Scientist: The target is an ACB domain-containing protein: MSEAFNKAAEDVKVLKSTPSNEELLELYGLFKQATVGDVNTDRPGMFDLKGKSKWDSWKGREGLSKADAEAKYIETANGLIAKYGKA

The starting nanobody is: DVQLVESGGGLVNPGGSLRLSCAASGRISSVAQTGWFRQAPGKEREFVVAIAGNGDTYDAVSLEGRFTISRDNAKNTVYLQINSLRPEDTAVYYCASASLLSPYGEMDEDEVDYWGQGTLVTVSS

Predicted structure:
Amino acid sequence: MSEAFNKAAEDVKVLKSTPSNEELLELYGLFKQATVGDVNTDRPGMFDLKGKSKWDSWKGREGLSKADAEAKYIETANGLIAKYGKA
Amino acid sequence: DVQLVESGGGLVNPGGSLRLSCAASGRISSVAQTGWFRQAPGKEREFVVAIAGNGDTYDAVSLEGRFTISRDNAKNTVYLQINSLRPEDTAVYYCASASLLSPYGEMDEDEVDYWGQGTLVTVSS
Repeated sequence: MSEAFNKAAEDVKVLKSTPSNEELLELYGLFKQATVGDVNTDRPGMFDLKGKSKWDSWKGREGLSKADAEAKYIETANGLIAKYGKA
Repeated sequence: DVQLVESGGGLVNPGGSLRLSCAASGRISSVAQTGWFRQAPGKEREFVVAIAGNGDTYDAVSLEGRFTISRDNAKNTVYLQINSLRPEDTAVYYCASASLLSPYGEMDEDEVDYWGQGTLVTVSS
């Protein structure tokens, strides 16, 4: 992973306020696509609604190259850093 | 490069309380969340509670608020307070850390980068 990716990932850990679940789901899906690639697990089943949402976010980025997902992650993370500020 | 060491497990009576500790060392600046999982005999390991870098805490809904996480930054230690203990709380409790800030605050096992060795909590009848 690039220095820019690593910096962005570290910076979103120290935001002054916690982003919304929708914002965190987007980061999650992009992070998984950038680090693992296409979804490689089955969609979670019965009683795991939050796991389904996480999986669906990752699945929604299926087909993006790791490099493209990395670039989108950096852009998204930097947007959140600007919005919420670092602590 | 993060090491997690749990302590505080043991035998307790139903209705009692217990505090577990998880001391972290190594590259702790890389940690986005620290939390606790547990594995009862014959069951899959399940999420219990987590604390994020900004101090927000998240617990599994099924635990009805009986489990409270806290952090002492000076000691790089995370605590799990377990109240109103029941026999079904008998499990090995694992400290876990992740570099990914998880949506909803709950951690999945595949998001965990580092595990502790586990500490056994036994609730007698």

All structures and binding effects here are inferred by computation, not observed.

The first mutant is Pro103→Ala in the binder's CDR3, numbering sequentially along the chain. The proline rests against the target's helical Leu24, Leu25 and Lys54. What happens?

Colleague: It comes out behind the starting design in the prediction, with no reliable pose. Alanine probably cannot replace the ring's nonpolar bulk or its restraint on the loop.

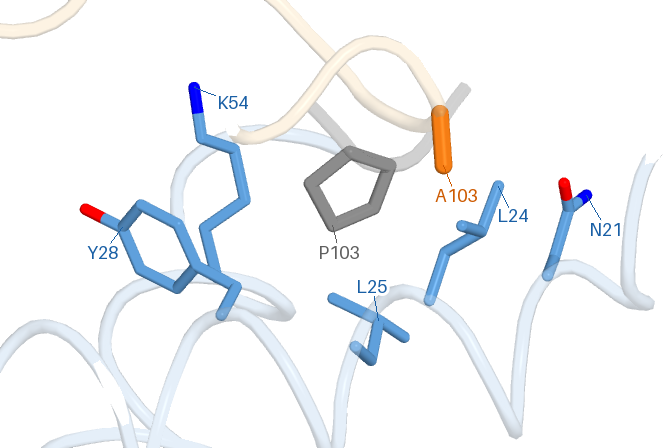
Pro103→Ala near target Leu24, Leu25 and Lys54, with the old side chain gray, the new one orange and target residues blue. These views use one predicted model apiece and draw its polar contacts as dashes; the text counts only contacts that most of the models share.

Scientist: What about Leu100→Ile? That CDR3 leucine touches the target's helical Tyr28 and Phe31.

Colleague: It is predicted to strengthen binding and becomes the current lead. Isoleucine keeps both aromatic partners and adds target Lys32. Branching nearer the backbone may fit this patch better while staying hydrophobic.

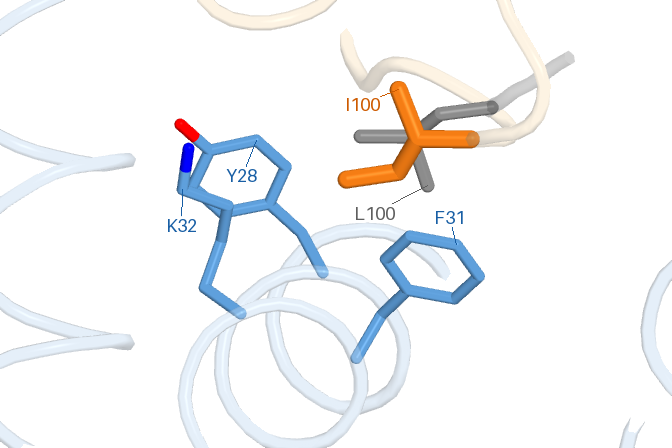
Leu100→Ile beside target Tyr28, Phe31 and Lys32.

Scientist: And Ala98→Gly in CDR3, where alanine grazes target Lys13?

Colleague: Predicted binding is about level, so the edit is not kept. Glycine has no steady contact. Binder Ala32 loses target Lys13, but binder Ser29 and Val31 reach target Glu10, and Val31 also meets Lys13. These changes may cancel out.

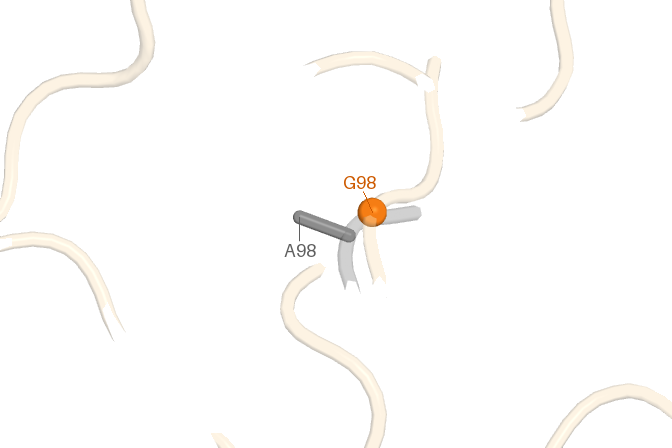
Ala98→Gly, with no target residue close enough to draw.

Scientist: How does Ile100→Glu fare, where isoleucine lies against target Tyr28, Phe31 and Lys32?

Colleague: The prediction puts it behind the current lead and gives no dependable pose. Despite the nearby lysine, a charge probably suits this aromatic patch poorly.

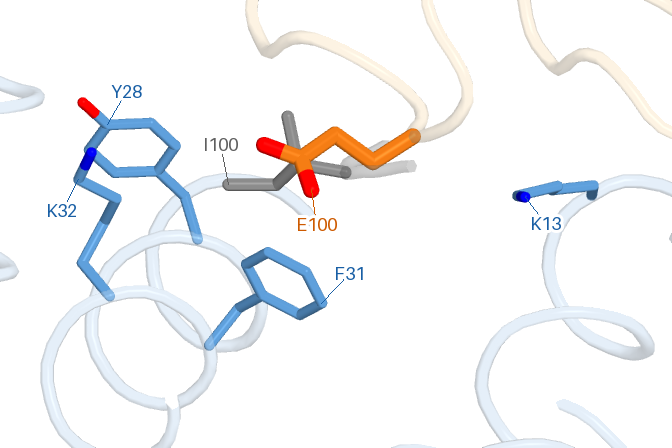
Ile100→Glu near target Lys13, Tyr28, Phe31 and Lys32.

Scientist: In the current lead, Pro103 touches target Leu24, Leu25, Tyr28 and Lys54. What does Pro103→His do?

Colleague: It is predicted to weaken binding. The binder shifts, histidine retains only Leu24, and binder Ser102 loses its hydrogen bond to Lys54. A larger, more polar ring seems a poor fit.

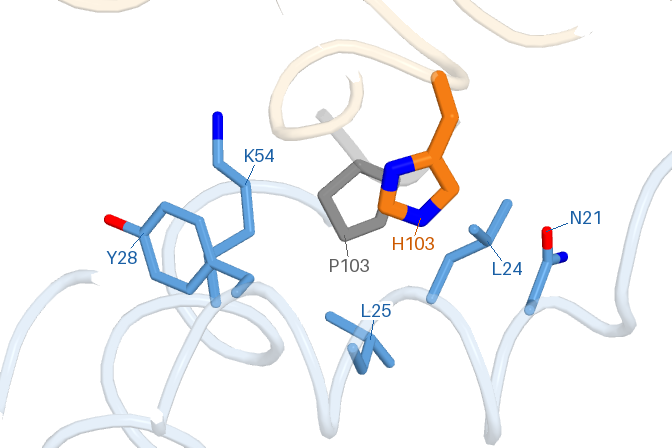
Pro103→His near target Leu24, Leu25, Tyr28 and Lys54.

Scientist: Tyr104 in CDR3 lies across the target's helical Asn21, Leu25, Lys50, Ser53 and Lys54. What about Tyr104→Gly?

Colleague: That mutant comes out behind in the prediction, without a trustworthy pose. Glycine removes a broad contact surface and may also loosen the loop.

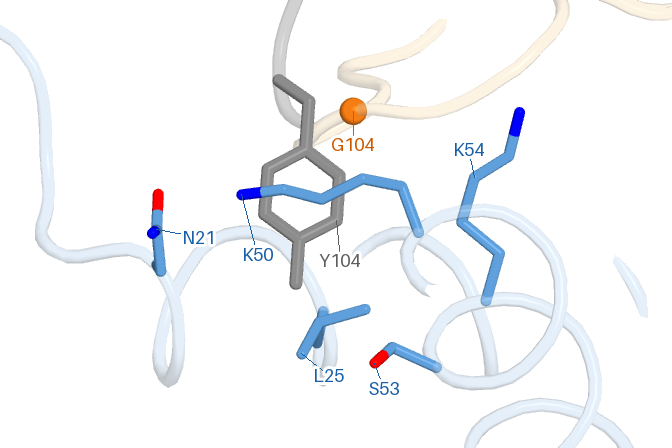
Tyr104→Gly near target Asn21, Leu25, Lys50, Ser53 and Lys54.

Scientist: And Asp108→His? This CDR3 aspartate forms a salt bridge with target Lys54.

Colleague: Weaker binding is predicted, and no clear pose emerges. Histidine cannot supply the negative charge, which likely accounts for the loss.

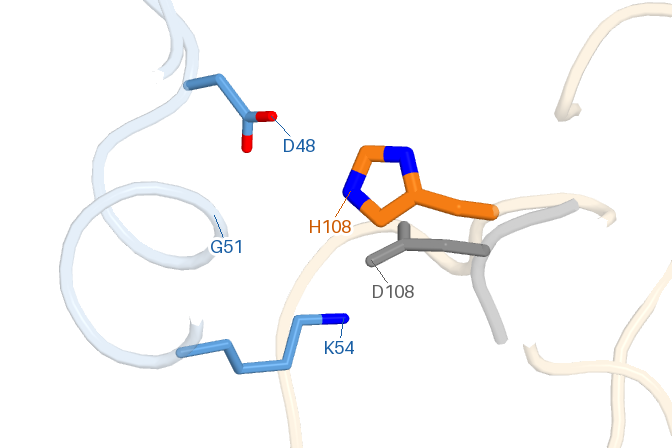
Asp108→His near target Asp48, Gly51 and Lys54.

Scientist: What about Ile100→Thr, again at the contact with target Tyr28, Phe31 and Lys32?

Colleague: It falls behind the current lead in the prediction. Threonine touches only Phe31. It branches like isoleucine but is smaller and polar, suggesting that branching needs hydrophobic bulk to go with it.

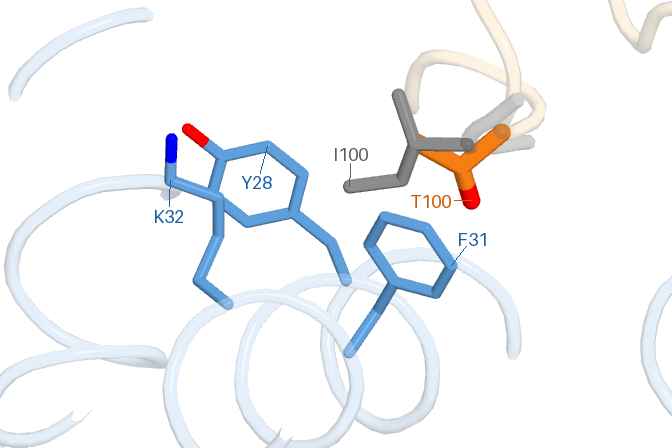
Ile100→Thr beside target Tyr28, Phe31 and Lys32.

Scientist: The backbone of CDR3 Ser99 hydrogen-bonds to target Lys13. What follows from Ser99→Pro?

Colleague: Predicted binding hardly changes, and the current lead stays. The backbone bond survives, and binder Tyr104 gains one to target Asn21. The serine side chain appears dispensable.

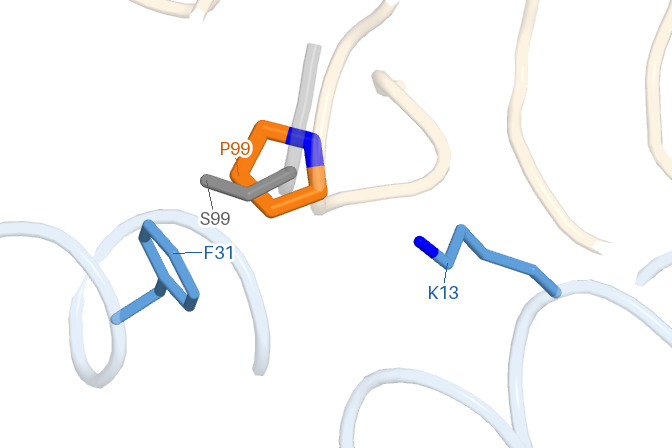
Ser99→Pro near target Lys13 and Phe31.

Scientist: How about Tyr104→Ser, where the ring spans target Asn21, Leu25, Lys50, Ser53 and Lys54?

Colleague: This is predicted to weaken binding. Serine hydrogen-bonds to Asn21, and the binder moves: its Val31 reaches target Ser17 and Thr18, while its Ala32 leaves Lys13 and its Ile100 leaves Tyr28 and Phe31. The new contacts apparently cannot replace the ring's anchoring.

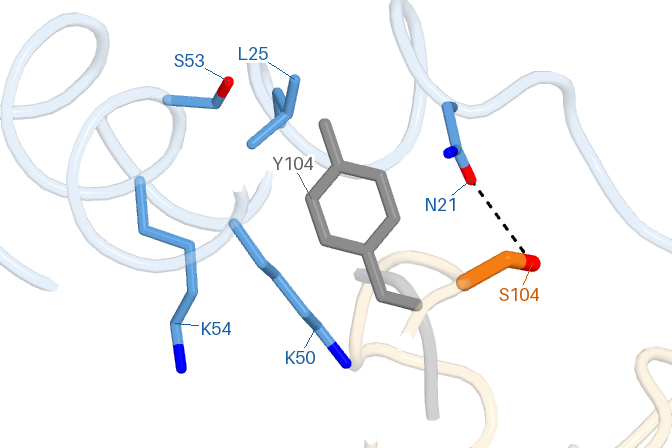
Tyr104→Ser near target Asn21, Leu25, Lys50, Ser53 and Lys54.

Scientist: Next come Asp56→Met in CDR2 with Ile100→Val and Ser102→Ala in CDR3. Asp56 brushes the target's loop residue Thr18, Ile100 meets Tyr28, Phe31 and Lys32, and Ser102 hydrogen-bonds to Lys54.

Colleague: Together they come out behind in the prediction, with the pose uncertain. Less hydrophobic bulk or the missing hydroxyl could matter, but no single edit can be blamed.

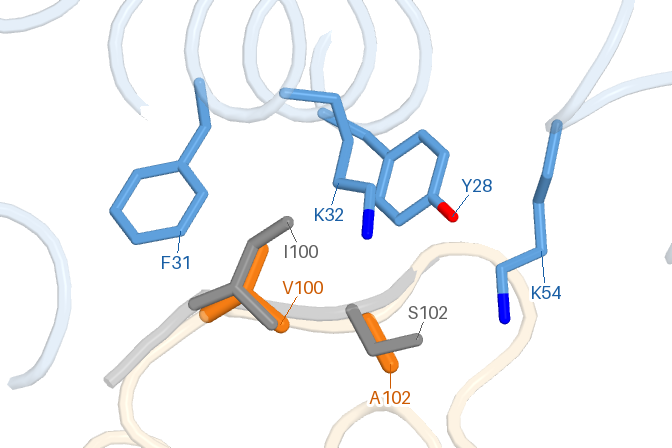
Ile100→Val and Ser102→Ala near target Tyr28, Phe31, Lys32 and Lys54.

Scientist: And Pro103→Asp, where proline sits among target Leu24, Leu25, Tyr28 and Lys54?

Colleague: The prediction places it far behind, with no credible pose. Besides losing the ring, as with alanine and histidine, it probably pays for putting a charge against leucines.

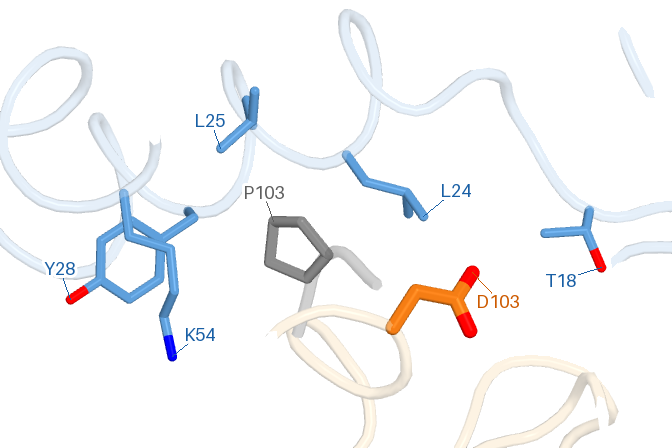
Pro103→Asp near target Leu24, Leu25, Tyr28 and Lys54.

Scientist: What about Asn54→Asp, Ala98→Ser and Asp108→Glu together? Asn54 in CDR2 skims target Lys13, Leu15 and Thr18, Ala98 grazes Lys13, and Asp108 pairs with target Lys54.

Colleague: The combination is predicted to weaken binding. Ser98 has no steady contact, yet Asp54 hydrogen-bonds to Thr18, Glu108 keeps the salt bridge and leans on Lys54, and binder Tyr104 gains a backbone bond to target Asn21. The contacts don't explain the result.

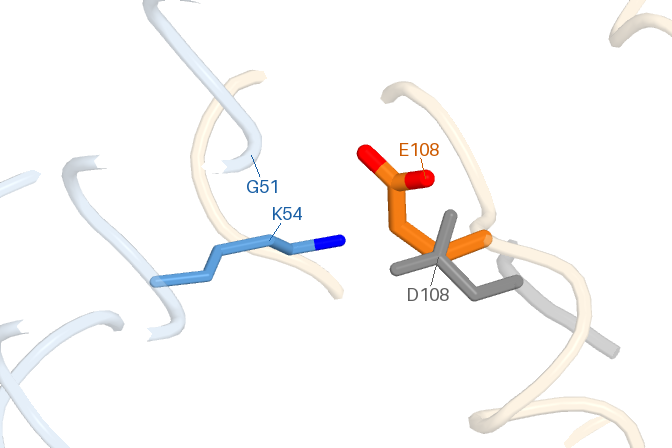
Asp108→Glu near target Gly51 and Lys54.

Scientist: Another mutant combines Ile28→Val in CDR1, Gly53→Glu in CDR2 and Glu106→Asp in CDR3. Ile28 has no steady contact, Gly53 just reaches target Lys13, and Glu106 brushes target Lys50 and Lys54.

Colleague: It comes out ahead in the prediction, and all three edits join the current lead. Val28 still lacks a steady partner, Glu53 rests against Lys13, and Asp106 forms a salt bridge with Lys54. Well-placed acids plausibly suit these lysines, though the edits' contributions cannot be separated.

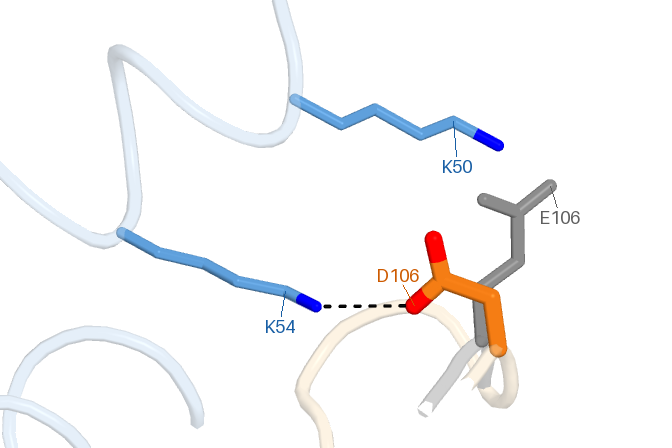
Glu106→Asp near target Lys50 and Lys54.

Scientist: Glu111 in CDR3 touches and hydrogen-bonds to target Tyr28, and forms a salt bridge with Lys54. What does Glu111→Tyr do?

Colleague: Binding is predicted to weaken. Tyrosine still touches Tyr28 but loses both polar links. Binder Ile100 loses target Tyr28 and Lys32, while binder Tyr104 trades Lys54 for Asn21 and Ser53. Lost charge and added bulk may both contribute.

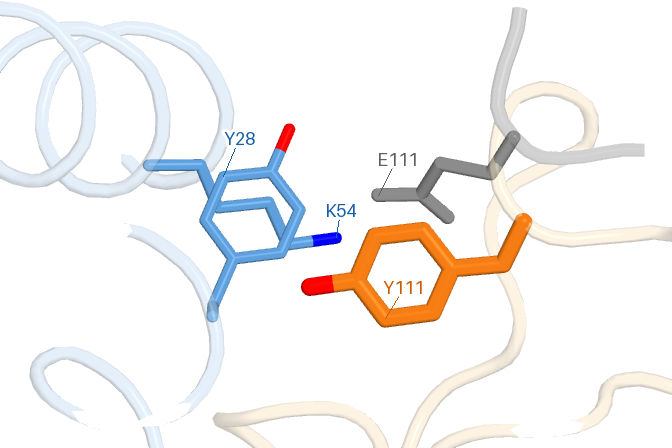
Glu111→Tyr near target Tyr28 and Lys54.

Scientist: And Val31→Gly in CDR1, where valine lightly contacts target Lys13?

Colleague: That comes out far behind in the prediction. Glycine still grazes Lys13, but binder Ser30 loses its backbone hydrogen bond to that lysine, and Ala32 loses contact too. Valine may hold the loop in a shape that positions its neighbors.

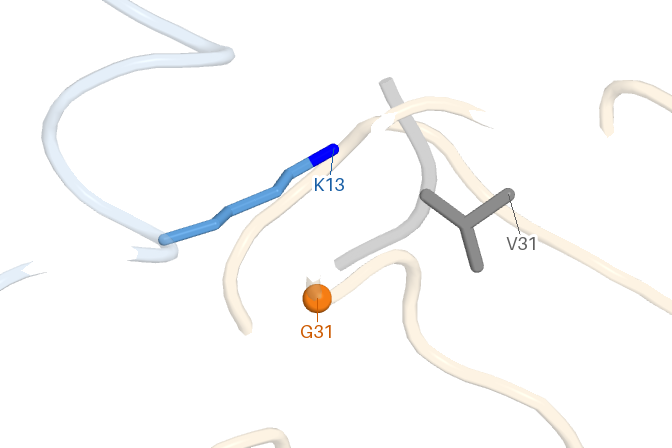
Val31→Gly near target Lys13, with the old binder laid onto the new pose.

Scientist: What about Glu111→Asp, where glutamate engages target Tyr28 and Lys54?

Colleague: It is predicted to strengthen binding and is carried forward. Aspartate keeps the contact and hydrogen bond with Tyr28, while its salt bridge switches to target Lys32. Unlike tyrosine it preserves the charge, and its shorter reach seems to fit better.

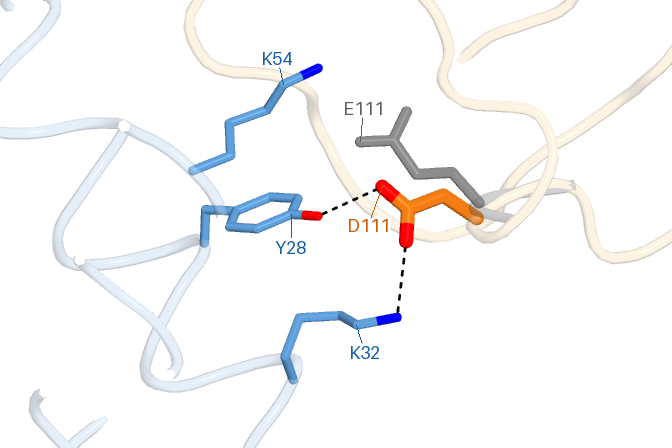
Glu111→Asp near target Tyr28, Lys32 and Lys54.

Scientist: And Leu101→Ile? This CDR3 leucine only skims the target's helical Val12, Leu24 and Tyr28.

Colleague: The mutant comes out ahead in the prediction and becomes the current lead. Isoleucine settles against target Val12 and Lys13, so its different branching probably turns glancing contacts into a closer fit.

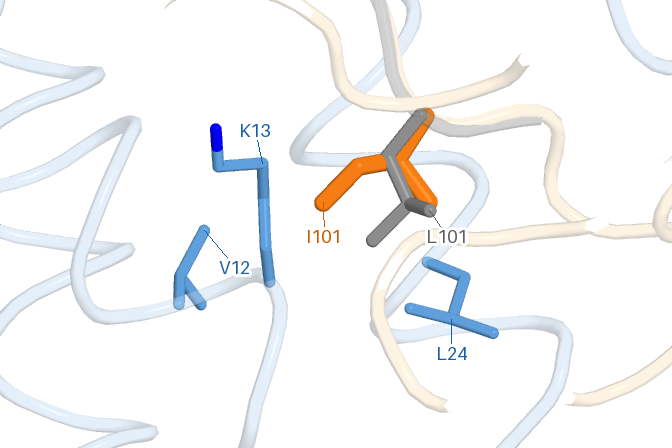
Leu101→Ile near target Val12, Lys13 and Leu24.

Scientist: Which design is best overall?

Colleague: The one carrying Ile28→Val, Gly53→Glu, Leu100→Ile, Leu101→Ile, Glu106→Asp and Glu111→Asp. It comes out far ahead of the start in the prediction, with a confidently modelled interface. Its sequence is: DVQLVESGGGLVNPGGSLRLSCAASGRVSSVAQTGWFRQAPGKEREFVVAIAENGDTYDAVSLEGRFTISRDNAKNTVYLQINSLRPEDTAVYYCASASIISPYGDMDEDDVDYWGQGTLVTVSS

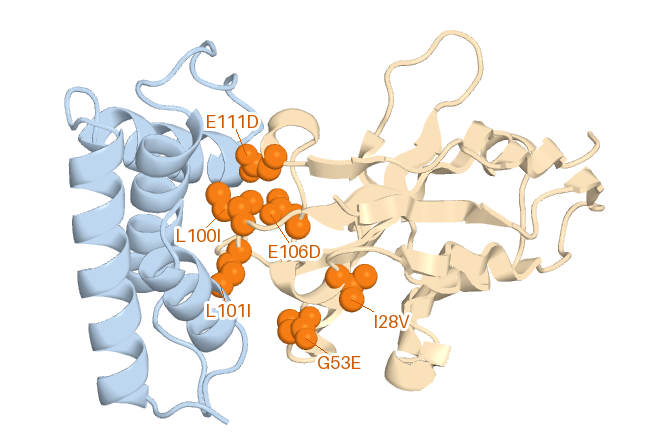
The whole final complex, with the target pale blue, the binder pale orange and side chains that differ from the start as orange spheres.

Scientist: So what does this target want from a binder?

Colleague: The predictions favor a CDR3 that lays closely fitting hydrophobic side chains on the target's helices. That means isoleucine at 100 against Tyr28, Phe31 and Lys32, isoleucine at 101 against Val12 and Lys13, proline at 103 against Leu24, Leu25 and Tyr28, and tyrosine at 104 across Lys50, Ser53 and Lys54.

Around these, they favor short acids, with binder Asp106 and Asp108 pairing with target Lys54, and Asp111 engaging Lys32 and Tyr28. Target Lys13 is held by the backbone of binder Ser29 and Val31, along with Ala32 and Glu53, while binder Tyr58 hydrogen-bonds to target Lys50.

They disfavor polar or charged residues at binder position 100, replacing Pro103, shrinking Tyr104, removing the acid at 108 or 111, and glycine at 31, where even a side chain with little direct contact appears to support the interface.